# Editing an antibody against a Salinicoccus thioesterase

The target, a thioesterase from Salinicoccus (possibly just one domain of it): METIKTENGVVIEYPAGCGNAPRKFFLVEAVAAVLEKDGPFLEGAVTEEAQLPEIPGDIEKITMNSIITHGKDAAMECTLHFQSRASLEAGIFVTFKSAGKNVIRRVNIFRKAAE

The starting antibody Fv, with heavy and light variable domains: VH: QVQLVQSGAEVKKPGSSVKVSCKASGGDFSKFSMGWVRQAPGQGLEWVGSVRVKYNMANYARKFQGRVTITADKSSNIAYMELTSLRFEDTAVYYCARVEYRSRRDSDSYESIFIIVWGQGTTVTVSS VL: QSALTQPPSASGSPGQSVTISCTGTYNDGEDYDPVSWYQQHAGKVPKLMIFEDSKRPSGVPDRFSGSKSGNTASLTVSGLQAEDEADYYCSSSLDQGYGLVFGGGTKLTVL

Predicted complex (target, then binder):
Amino acid sequence: METIKTENGVVIEYPAGCGNAPRKFFLVEAVAAVLEKDGPFLEGAVTEEAQLPEIPGDIEKITMNSIITHGKDAAMECTLHFQSRASLEAGIFVTFKSAGKNVIRRVNIFRKAAE
Amino acid sequence: QVQLVQSGAEVKKPGSSVKVSCKASGGDFSKFSMGWVRQAPGQGLEWVGSVRVKYNMANYARKFQGRVTITADKSSNIAYMELTSLRFEDTAVYYCARVEYRSRRDSDSYESIFIIVWGQGTTVTVSS
Amino acid sequence: QSALTQPPSASGSPGQSVTISCTGTYNDGEDYDPVSWYQQHAGKVPKLMIFEDSKRPSGVPDRFSGSKSGNTASLTVSGLQAEDEADYYCSSSLDQGYGLVFGGGTKLTVL
């Protein structure tokens, strides 16, 4: 696992080798931009019809356990770690505008049900 | 107004490593993307890789993967390129560069990437 | 594996126009990579002349113009002057990445 920290203090853990996979690298950067509300980056990174998720303000760390890319499609398995409550596991599915362009057209999030 | 000043020339033996530094002045270094381009004697320009300074997130051309490490130190405004397991064919001038990345939501083109500022170059000679 | 192909040389007399081509490999046909052009005099650092196919940075004379049609970009130097003698490189982005690929360069000689 490699790590970065956003300007607002959130730690992002992600799989080693993503810097050698441009689309995976873009996804790590996009997660950081969402957490920081980096409007200029996001304006170029998503289409107008893409609905980005609302991110809780009490996230302390996100672990991107795996990142899978193929063509226009990507999937991320993530664990969200909060300051004072139980972690949340989520699957995040991304559809890009094209196979060769890092512009997100659609995001779907599926959360693991509480047991 | 951004200026890039690189470390001095290096003479290295095969199998050794070199670390070239690039100090930026002007602008907000934490928002820069810093690239590295090399040019062997009498040859063309060749991309090595870059780092997004804000998160120290690097990417490398396939040819250099496993031998190159590109980093940045926000506190000193210095970017670094380290190339290991040097060969004679690594003899070149190594340029640091400020890379502009422009993405547009409604564009039909890929992200526009170009070099707006070049460092003066650092000559690395690999000789026995 | 993508490559940008440039003629190895070009020439013209003072006052003439010369066009340098840059042909890249196809993407999937939905998108095209914007092209930039760099001038390098012998022993000097490269200088950006054209970006985003046809835009000139401040300080670059308007006798340098860029265009793109399909997968071929062109740099035209009109009103050739002796100081235009240099190597010229085209460049575009690598596939999905944040990196660049350069053409092999064109040596422009002013006769």

The site has a helical face, where target Phe25 and Phe26 sit near the acidic Glu29 and Glu36, flanked by Ile4 on a strand and a loop running from Lys97 to Val103. Initially, CDR-H2 lies against the helical face, while CDR-H3 and the light chain reach the loop.

Binder residues are marked heavy or light and numbered sequentially along each chain. Each step edits the parent, the best design so far. All structures and binding effects here come from computation, not experiment.

## Step 1. Heavy 57 and light 96

If we swap in heavy Met57Leu/light Gln96Ala, does the binder hold on any differently?

Prediction: Yes, its grip weakens.

In the parent, heavy Met57 in CDR-H2 rests against target Ile4, Phe25 and Val28. Light Gln96 in CDR-L3 hydrogen-bonds to target Arg23, Ala99 and Asn102. Branched leucine may fit less well, and alanine has no polar side chain, but the variant cannot be placed reliably and either edit could be responsible.

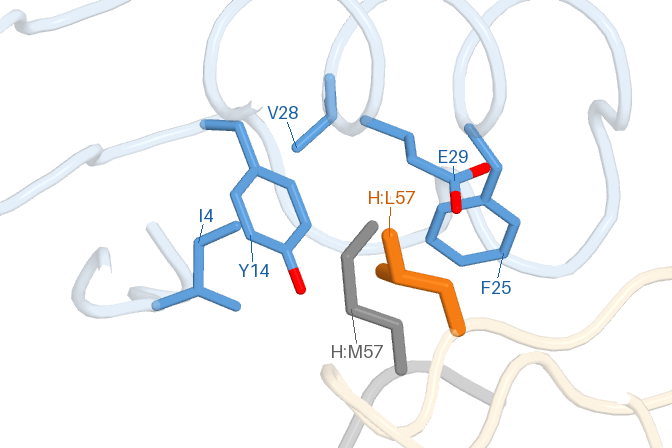
Heavy Met57Leu near target Ile4, Phe25 and Val28, with the old side chain gray, the new one orange and the target's residues blue. Throughout, dashed lines are the polar contacts of just the one model drawn; only those that persist from model to model count as bonds in the text.

## Step 2. Heavy 103 and 107

Imagine the parent with heavy Ser103Val/Ser107Thr. How would its affinity compare?

Prediction: It would be lower.

In CDR-H3, heavy Ser103 touches target Gly44, and the backbone of heavy Ser107 bonds to target Lys101. Both replacements branch close to the backbone, which might strain the loop. With no dependable model of the complex, that remains a guess.

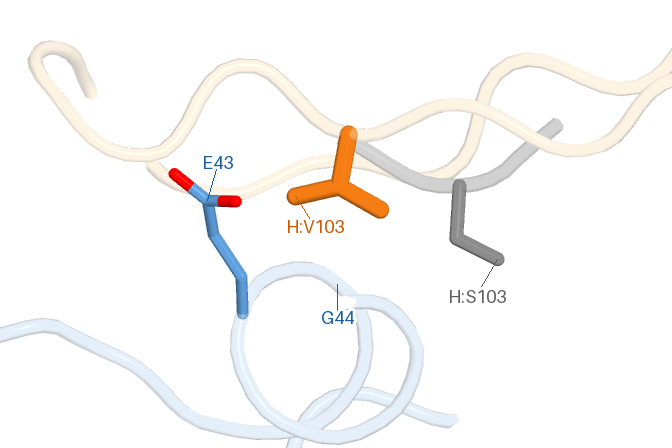
Heavy Ser103Val beside target Glu43 and Gly44.

## Step 3. Heavy 54 and 59

Would heavy Lys54Asn/Asn59Gly be a gain or a loss for binding?

Prediction: A large loss.

Heavy Lys54 lies against target Glu7 and forms a salt bridge with Glu36, while heavy Asn59 touches target Phe25. These CDR-H2 edits remove a positive charge from an acidic patch and a side chain from beside a ring. The resulting placement is uncertain, and their effects cannot be separated.

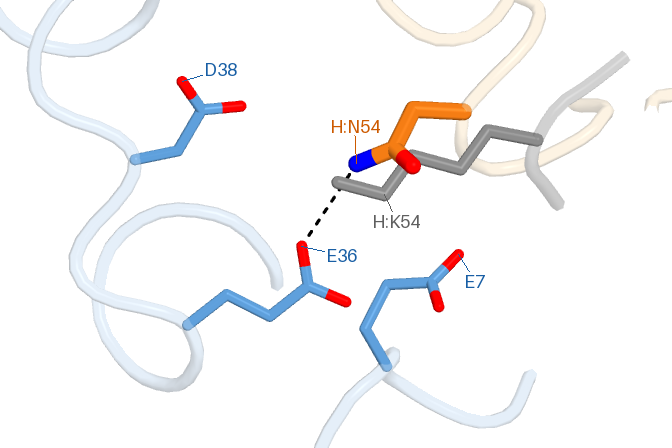
Heavy Lys54Asn near target Glu7, Glu36 and Asp38.

## Step 4. Heavy 109

If we make heavy Ser109Thr, do we lose affinity?

Prediction: No, it stays about the same.

This CDR-H3 position gives up its backbone hydrogen bond to target Lys101. Heavy Glu111, however, now touches that lysine and bonds to the backbone of target Asn102, perhaps compensating. The parent stays.

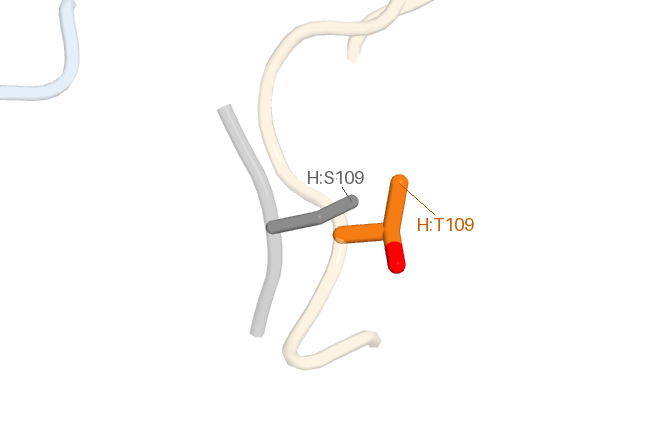
Heavy Ser109Thr, with no target residue close enough to draw.

## Step 5. Heavy 109

What is the verdict on heavy Ser109Asp?

Prediction: Detrimental.

An acid near target Lys97 and Lys101 looks attractive, yet no convincing binding arrangement emerges. The parent's contact here uses the backbone, so the contacts don't explain the loss. Since threonine is tolerated, the loop may prefer a small, neutral residue.

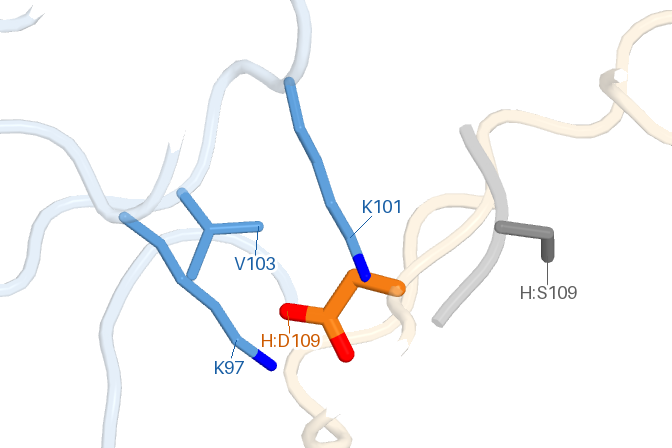
Heavy Ser109Asp laid onto the parent's pose, near target Lys97, Lys101 and Val103.

## Step 6. Light 28 and 95

True or false: light Asp28Trp/Asp95Ala changes binding very little.

Prediction: False; binding deteriorates.

Neither light Asp28 in CDR-L1 nor light Asp95 in CDR-L3 consistently touches the target, and the variant's position is unresolved. The aspartates might support loop shape or favorable overall charge, but direct contacts offer no explanation.

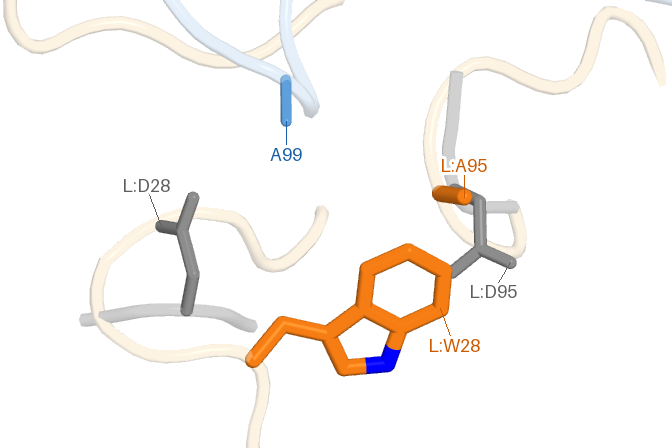
Light Asp28Trp/Asp95Ala, shown with target Ala99.

## Step 7. Heavy 103 and light 96

With heavy Ser103Asn/light Gln96Phe swapped in, does the binder's hold change?

Prediction: Yes, it holds on better.

Heavy Asn103 keeps serine's contact with target Gly44 and adds hydrogen bonds to the backbones of Gly44 and Asn102. Light Phe96 trades glutamine's hydrogen bonds for packing across target Pro22, Arg23, Gly100, Lys101 and Asn102. A flat ring plausibly suits proline, glycine and the carbon stems of basic side chains. Either edit could drive the gain, and both enter the new parent.

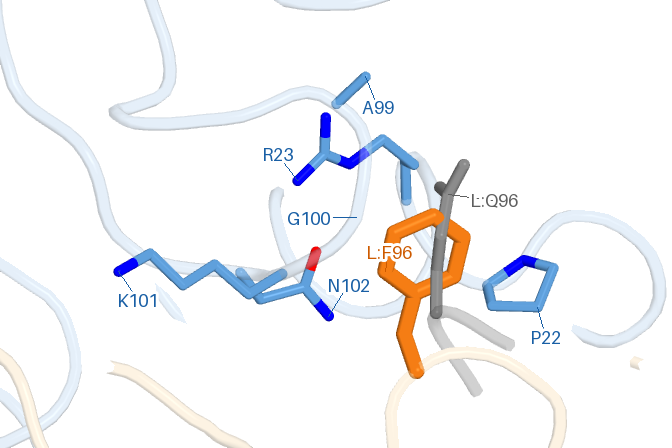
Light Gln96Phe among target Pro22, Arg23, Gly100, Lys101 and Asn102.

## Step 8. Heavy 103 and 111

Picture a version differing only by heavy Asn103Phe/Glu111Asp. Where would its affinity stand?

Prediction: Roughly unchanged.

Heavy Phe103 loses asparagine's hydrogen bonds but nestles against target Phe26, Phe41, Gly44 and Ala45. Also in CDR-H3, the shorter heavy Asp111 only grazes target Lys101 and Asn102, which glutamate engaged. Gains and losses may cancel, and neither edit is kept.

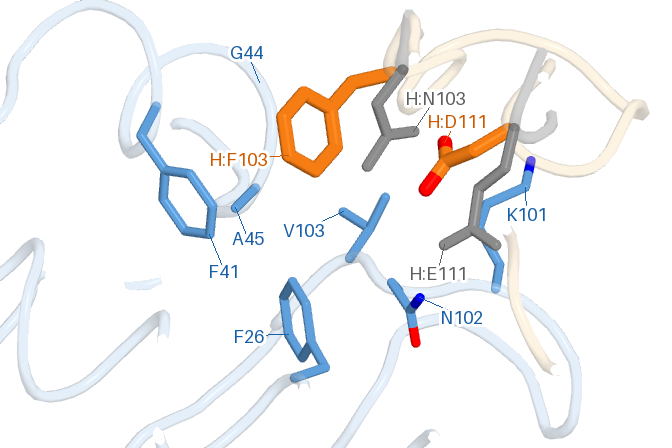
Heavy Asn103Phe/Glu111Asp near target Phe26, Phe41, Lys101 and Asn102.

## Step 9. Light 30

Does light Glu30Ile mean a gain or a loss for binding?

Prediction: A loss.

This CDR-L1 glutamate paired with target Lys72 in the starting design, but has no lasting contact in the parent, and neither does isoleucine. Elsewhere, light Tyr98 loses a hydrogen bond to target Phe26, while CDR-H3 gains backbone bonds to target Lys101. These mixed shifts leave the cause unclear.

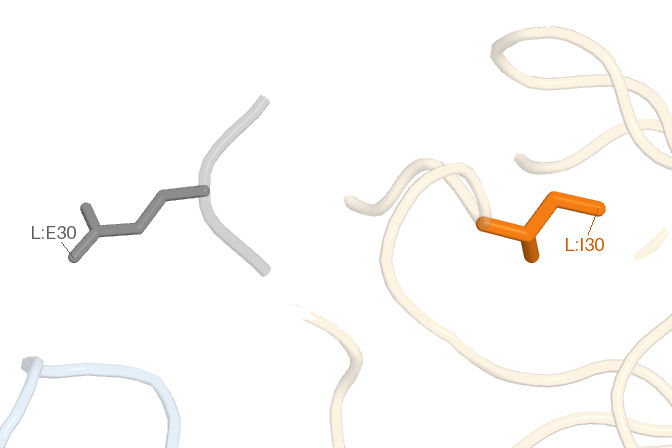
Light Glu30Ile, with the old binder laid onto the new pose and no target residue within drawing range.

## Step 10. Heavy 107

Does making heavy Ser107Gln cost affinity?

Prediction: No, affinity is essentially kept.

Heavy Ser107 now only brushes target Lys97, and glutamine finds no regular partner. Hydrogen bonds from heavy Asn103 to target Asn102 and from heavy Arg105 to target Lys97 disappear, apparently at little cost. The parent is retained.

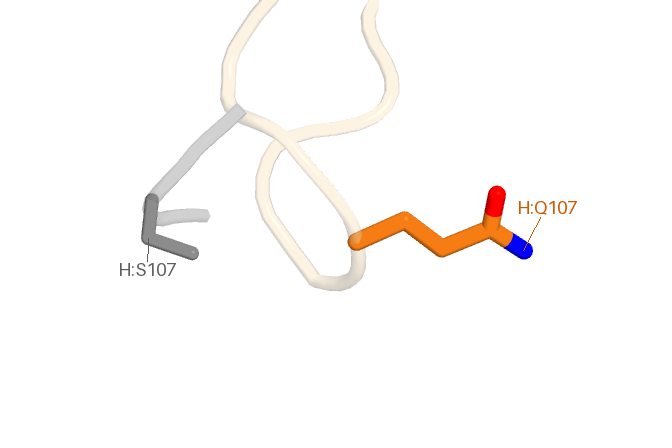
Heavy Ser107Gln, with the old binder laid onto the new pose and no target residue near enough to show.

## Step 11. Heavy 55 and 111

And the verdict on heavy Tyr55Gly/Glu111Asp?

Prediction: Strongly detrimental.

Heavy Tyr55 in CDR-H2 covers target Ile4 and Ala32 and hydrogen-bonds to Glu36. Glycine offers neither ring nor hydroxyl, and the modelled complex becomes unreliable. Heavy Glu111Asp also appeared in the neutral step 8, so the tyrosine is the likelier cause, though neither edit is tested alone.

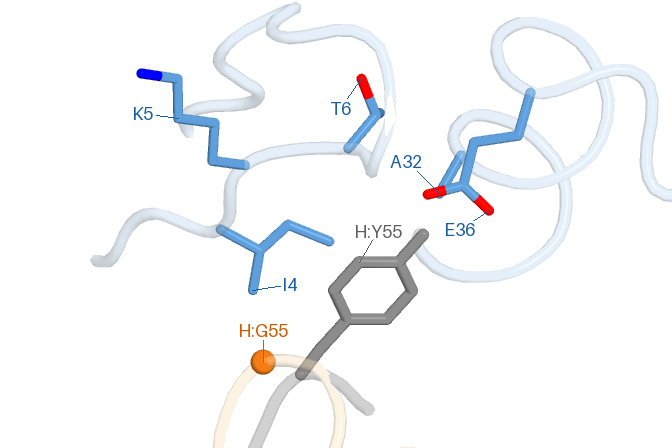
Heavy Tyr55Gly near target Ile4, Ala32 and Glu36.

## Step 12. Heavy 107 and light 100

True or false: heavy Ser107Tyr/light Leu100Pro leaves binding much as it is.

Prediction: False; binding improves.

Heavy Tyr107 skims target Lys97 just as serine did, and light 100 in CDR-L3 stays clear of the target. Elsewhere, heavy Arg52 gains packing with target Phe25 and heavy Tyr55 with target Glu36, while some hydrogen bonds vanish. A change in loop shape is possible, but the edited residues' contacts don't account for the gain. Both edits carry forward.

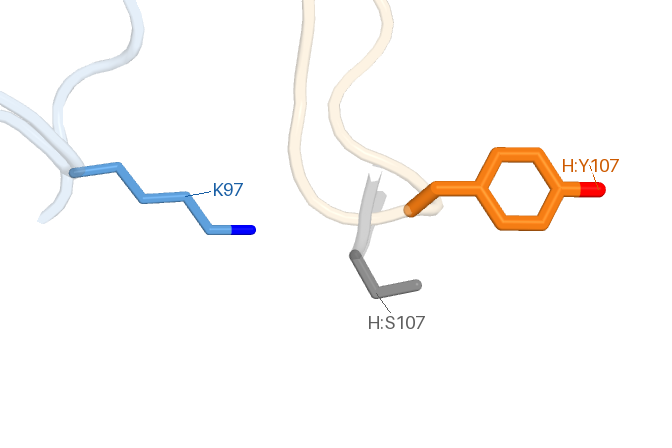
Heavy Ser107Tyr beside target Lys97.

## Step 13. Heavy 54

If we swap in heavy Lys54Asn alone, does the grip change?

Prediction: Yes, it loosens.

Shorter and uncharged, asparagine loses both the salt bridge to target Glu36 and the contact with Glu7. This supports the idea that the acidic patch favors a long, positive side chain. The larger drop in step 3 hints that heavy Asn59Gly also hurt, although the parents differ.

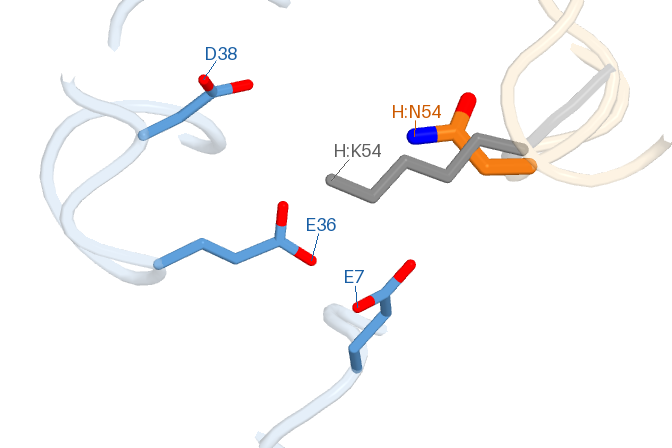
Heavy Lys54Asn facing target Glu7, Glu36 and Asp38.

## Step 14. Heavy 103

Suppose the only difference is heavy Asn103Arg. How would affinity compare?

Prediction: It would be higher.

Arginine gives up the hydrogen bond to target Asn102, keeps Gly44, and reaches Phe26 and Phe41. Its long stem and flat, charged tip can both suit aromatic neighbors. Phenylalanine reached those rings in step 8 without a net gain, so either charge matters or the accompanying edit masked a benefit. Heavy Arg103 joins the parent.

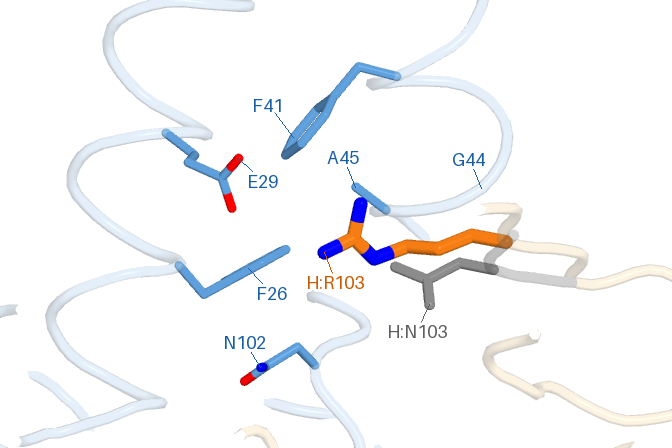
Heavy Asn103Arg near target Phe26, Glu29, Phe41 and Gly44.

## Step 15. Heavy 57 and light 33

Would binding gain or lose from heavy Met57Asp/light Asp33Phe?

Prediction: It would lose heavily.

Heavy Met57 sits among target Ile4, Tyr14, Phe25, Val28 and Glu29, a mostly greasy patch whose one acid would likely repel aspartate. Light Asp33 in CDR-L1 forms a salt bridge with target Lys101, which phenylalanine cannot do. Both edits look costly, but the variant yields no trustworthy structure to divide the blame.

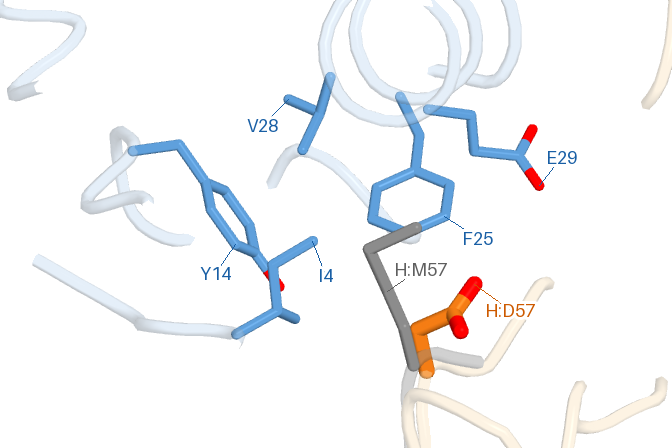
Heavy Met57Asp among target Ile4, Tyr14, Phe25, Val28 and Glu29.

## Step 16. Light 32 and 96

If we make light Tyr32Arg/Phe96Tyr, does affinity fall?

Prediction: No, it holds about level.

Light 32 in CDR-L1 has no persistent target contact with either residue. Light Tyr96 keeps target Gly100 but loses phenylalanine's packing with Arg23, Lys101 and Asn102. The contacts don't explain why this costs so little. Neither edit is adopted.

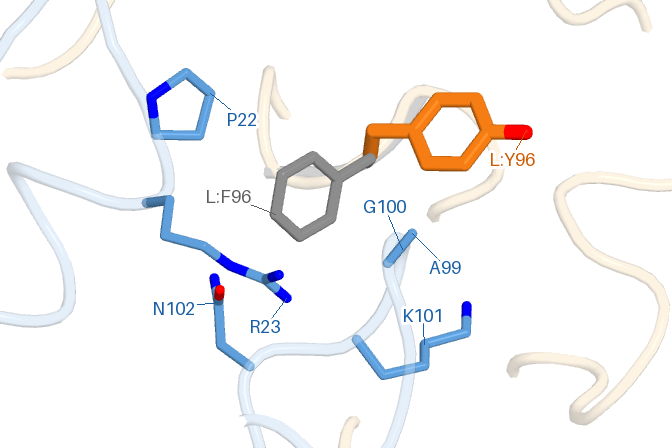
Light Phe96Tyr near target Arg23, Gly100, Lys101 and Asn102.

## The best design

The best design comes from step 14 and carries heavy Ser103Arg/Ser107Tyr and light Gln96Phe/Leu100Pro. It is predicted to bind far better than the start, with a confidently modelled interface.

Its sequence: VH: QVQLVQSGAEVKKPGSSVKVSCKASGGDFSKFSMGWVRQAPGQGLEWVGSVRVKYNMANYARKFQGRVTITADKSSNIAYMELTSLRFEDTAVYYCARVEYRRRRDYDSYESIFIIVWGQGTTVTVSS VL: QSALTQPPSASGSPGQSVTISCTGTYNDGEDYDPVSWYQQHAGKVPKLMIFEDSKRPSGVPDRFSGSKSGNTASLTVSGLQAEDEADYYCSSSLDFGYGPVFGGGTKLTVL

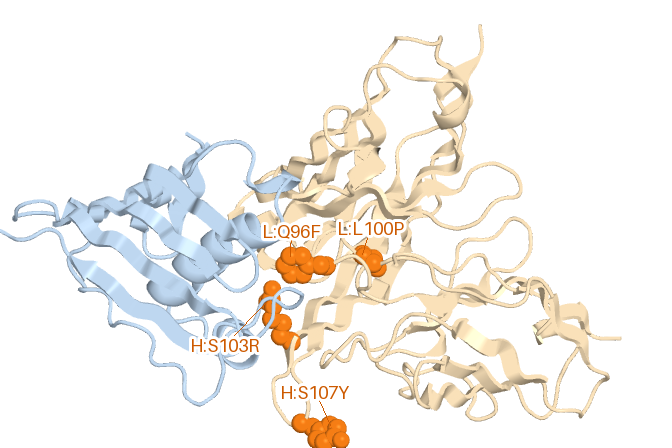
The whole final complex, with the target pale blue, the binder pale orange and side chains that differ from the start as orange spheres.

## What this target wants

On the helical face, the predictions favor the original CDR-H2: positive heavy Arg52 and Lys54 for target Glu29 and Glu36, aromatic heavy Tyr55 over target Ile4 and Ala32, and flexible, hydrophobic heavy Met57 beside target Phe25. In CDR-H3, they favor arginine at heavy 103, reaching target Phe26 and Phe41. Heavy Arg105, never edited, bonds to the backbone of target Glu43 and Val46.

Around target Lys101, the favored design offers an acid at light 33 and an aromatic ring at light 96, though the evidence for both comes from paired edits. The same caveat applies to heavy Tyr107 and light Pro100.

The predictions argue against removing the charge at heavy 54, placing aspartate at heavy 109 or putting isoleucine at light 30. Paired edits also caution against stripping side chains from heavy 55 and 59, putting an acid at heavy 57, or making light Asp28 and Asp95 hydrophobic. Even residues that stay clear of the target can change predicted binding.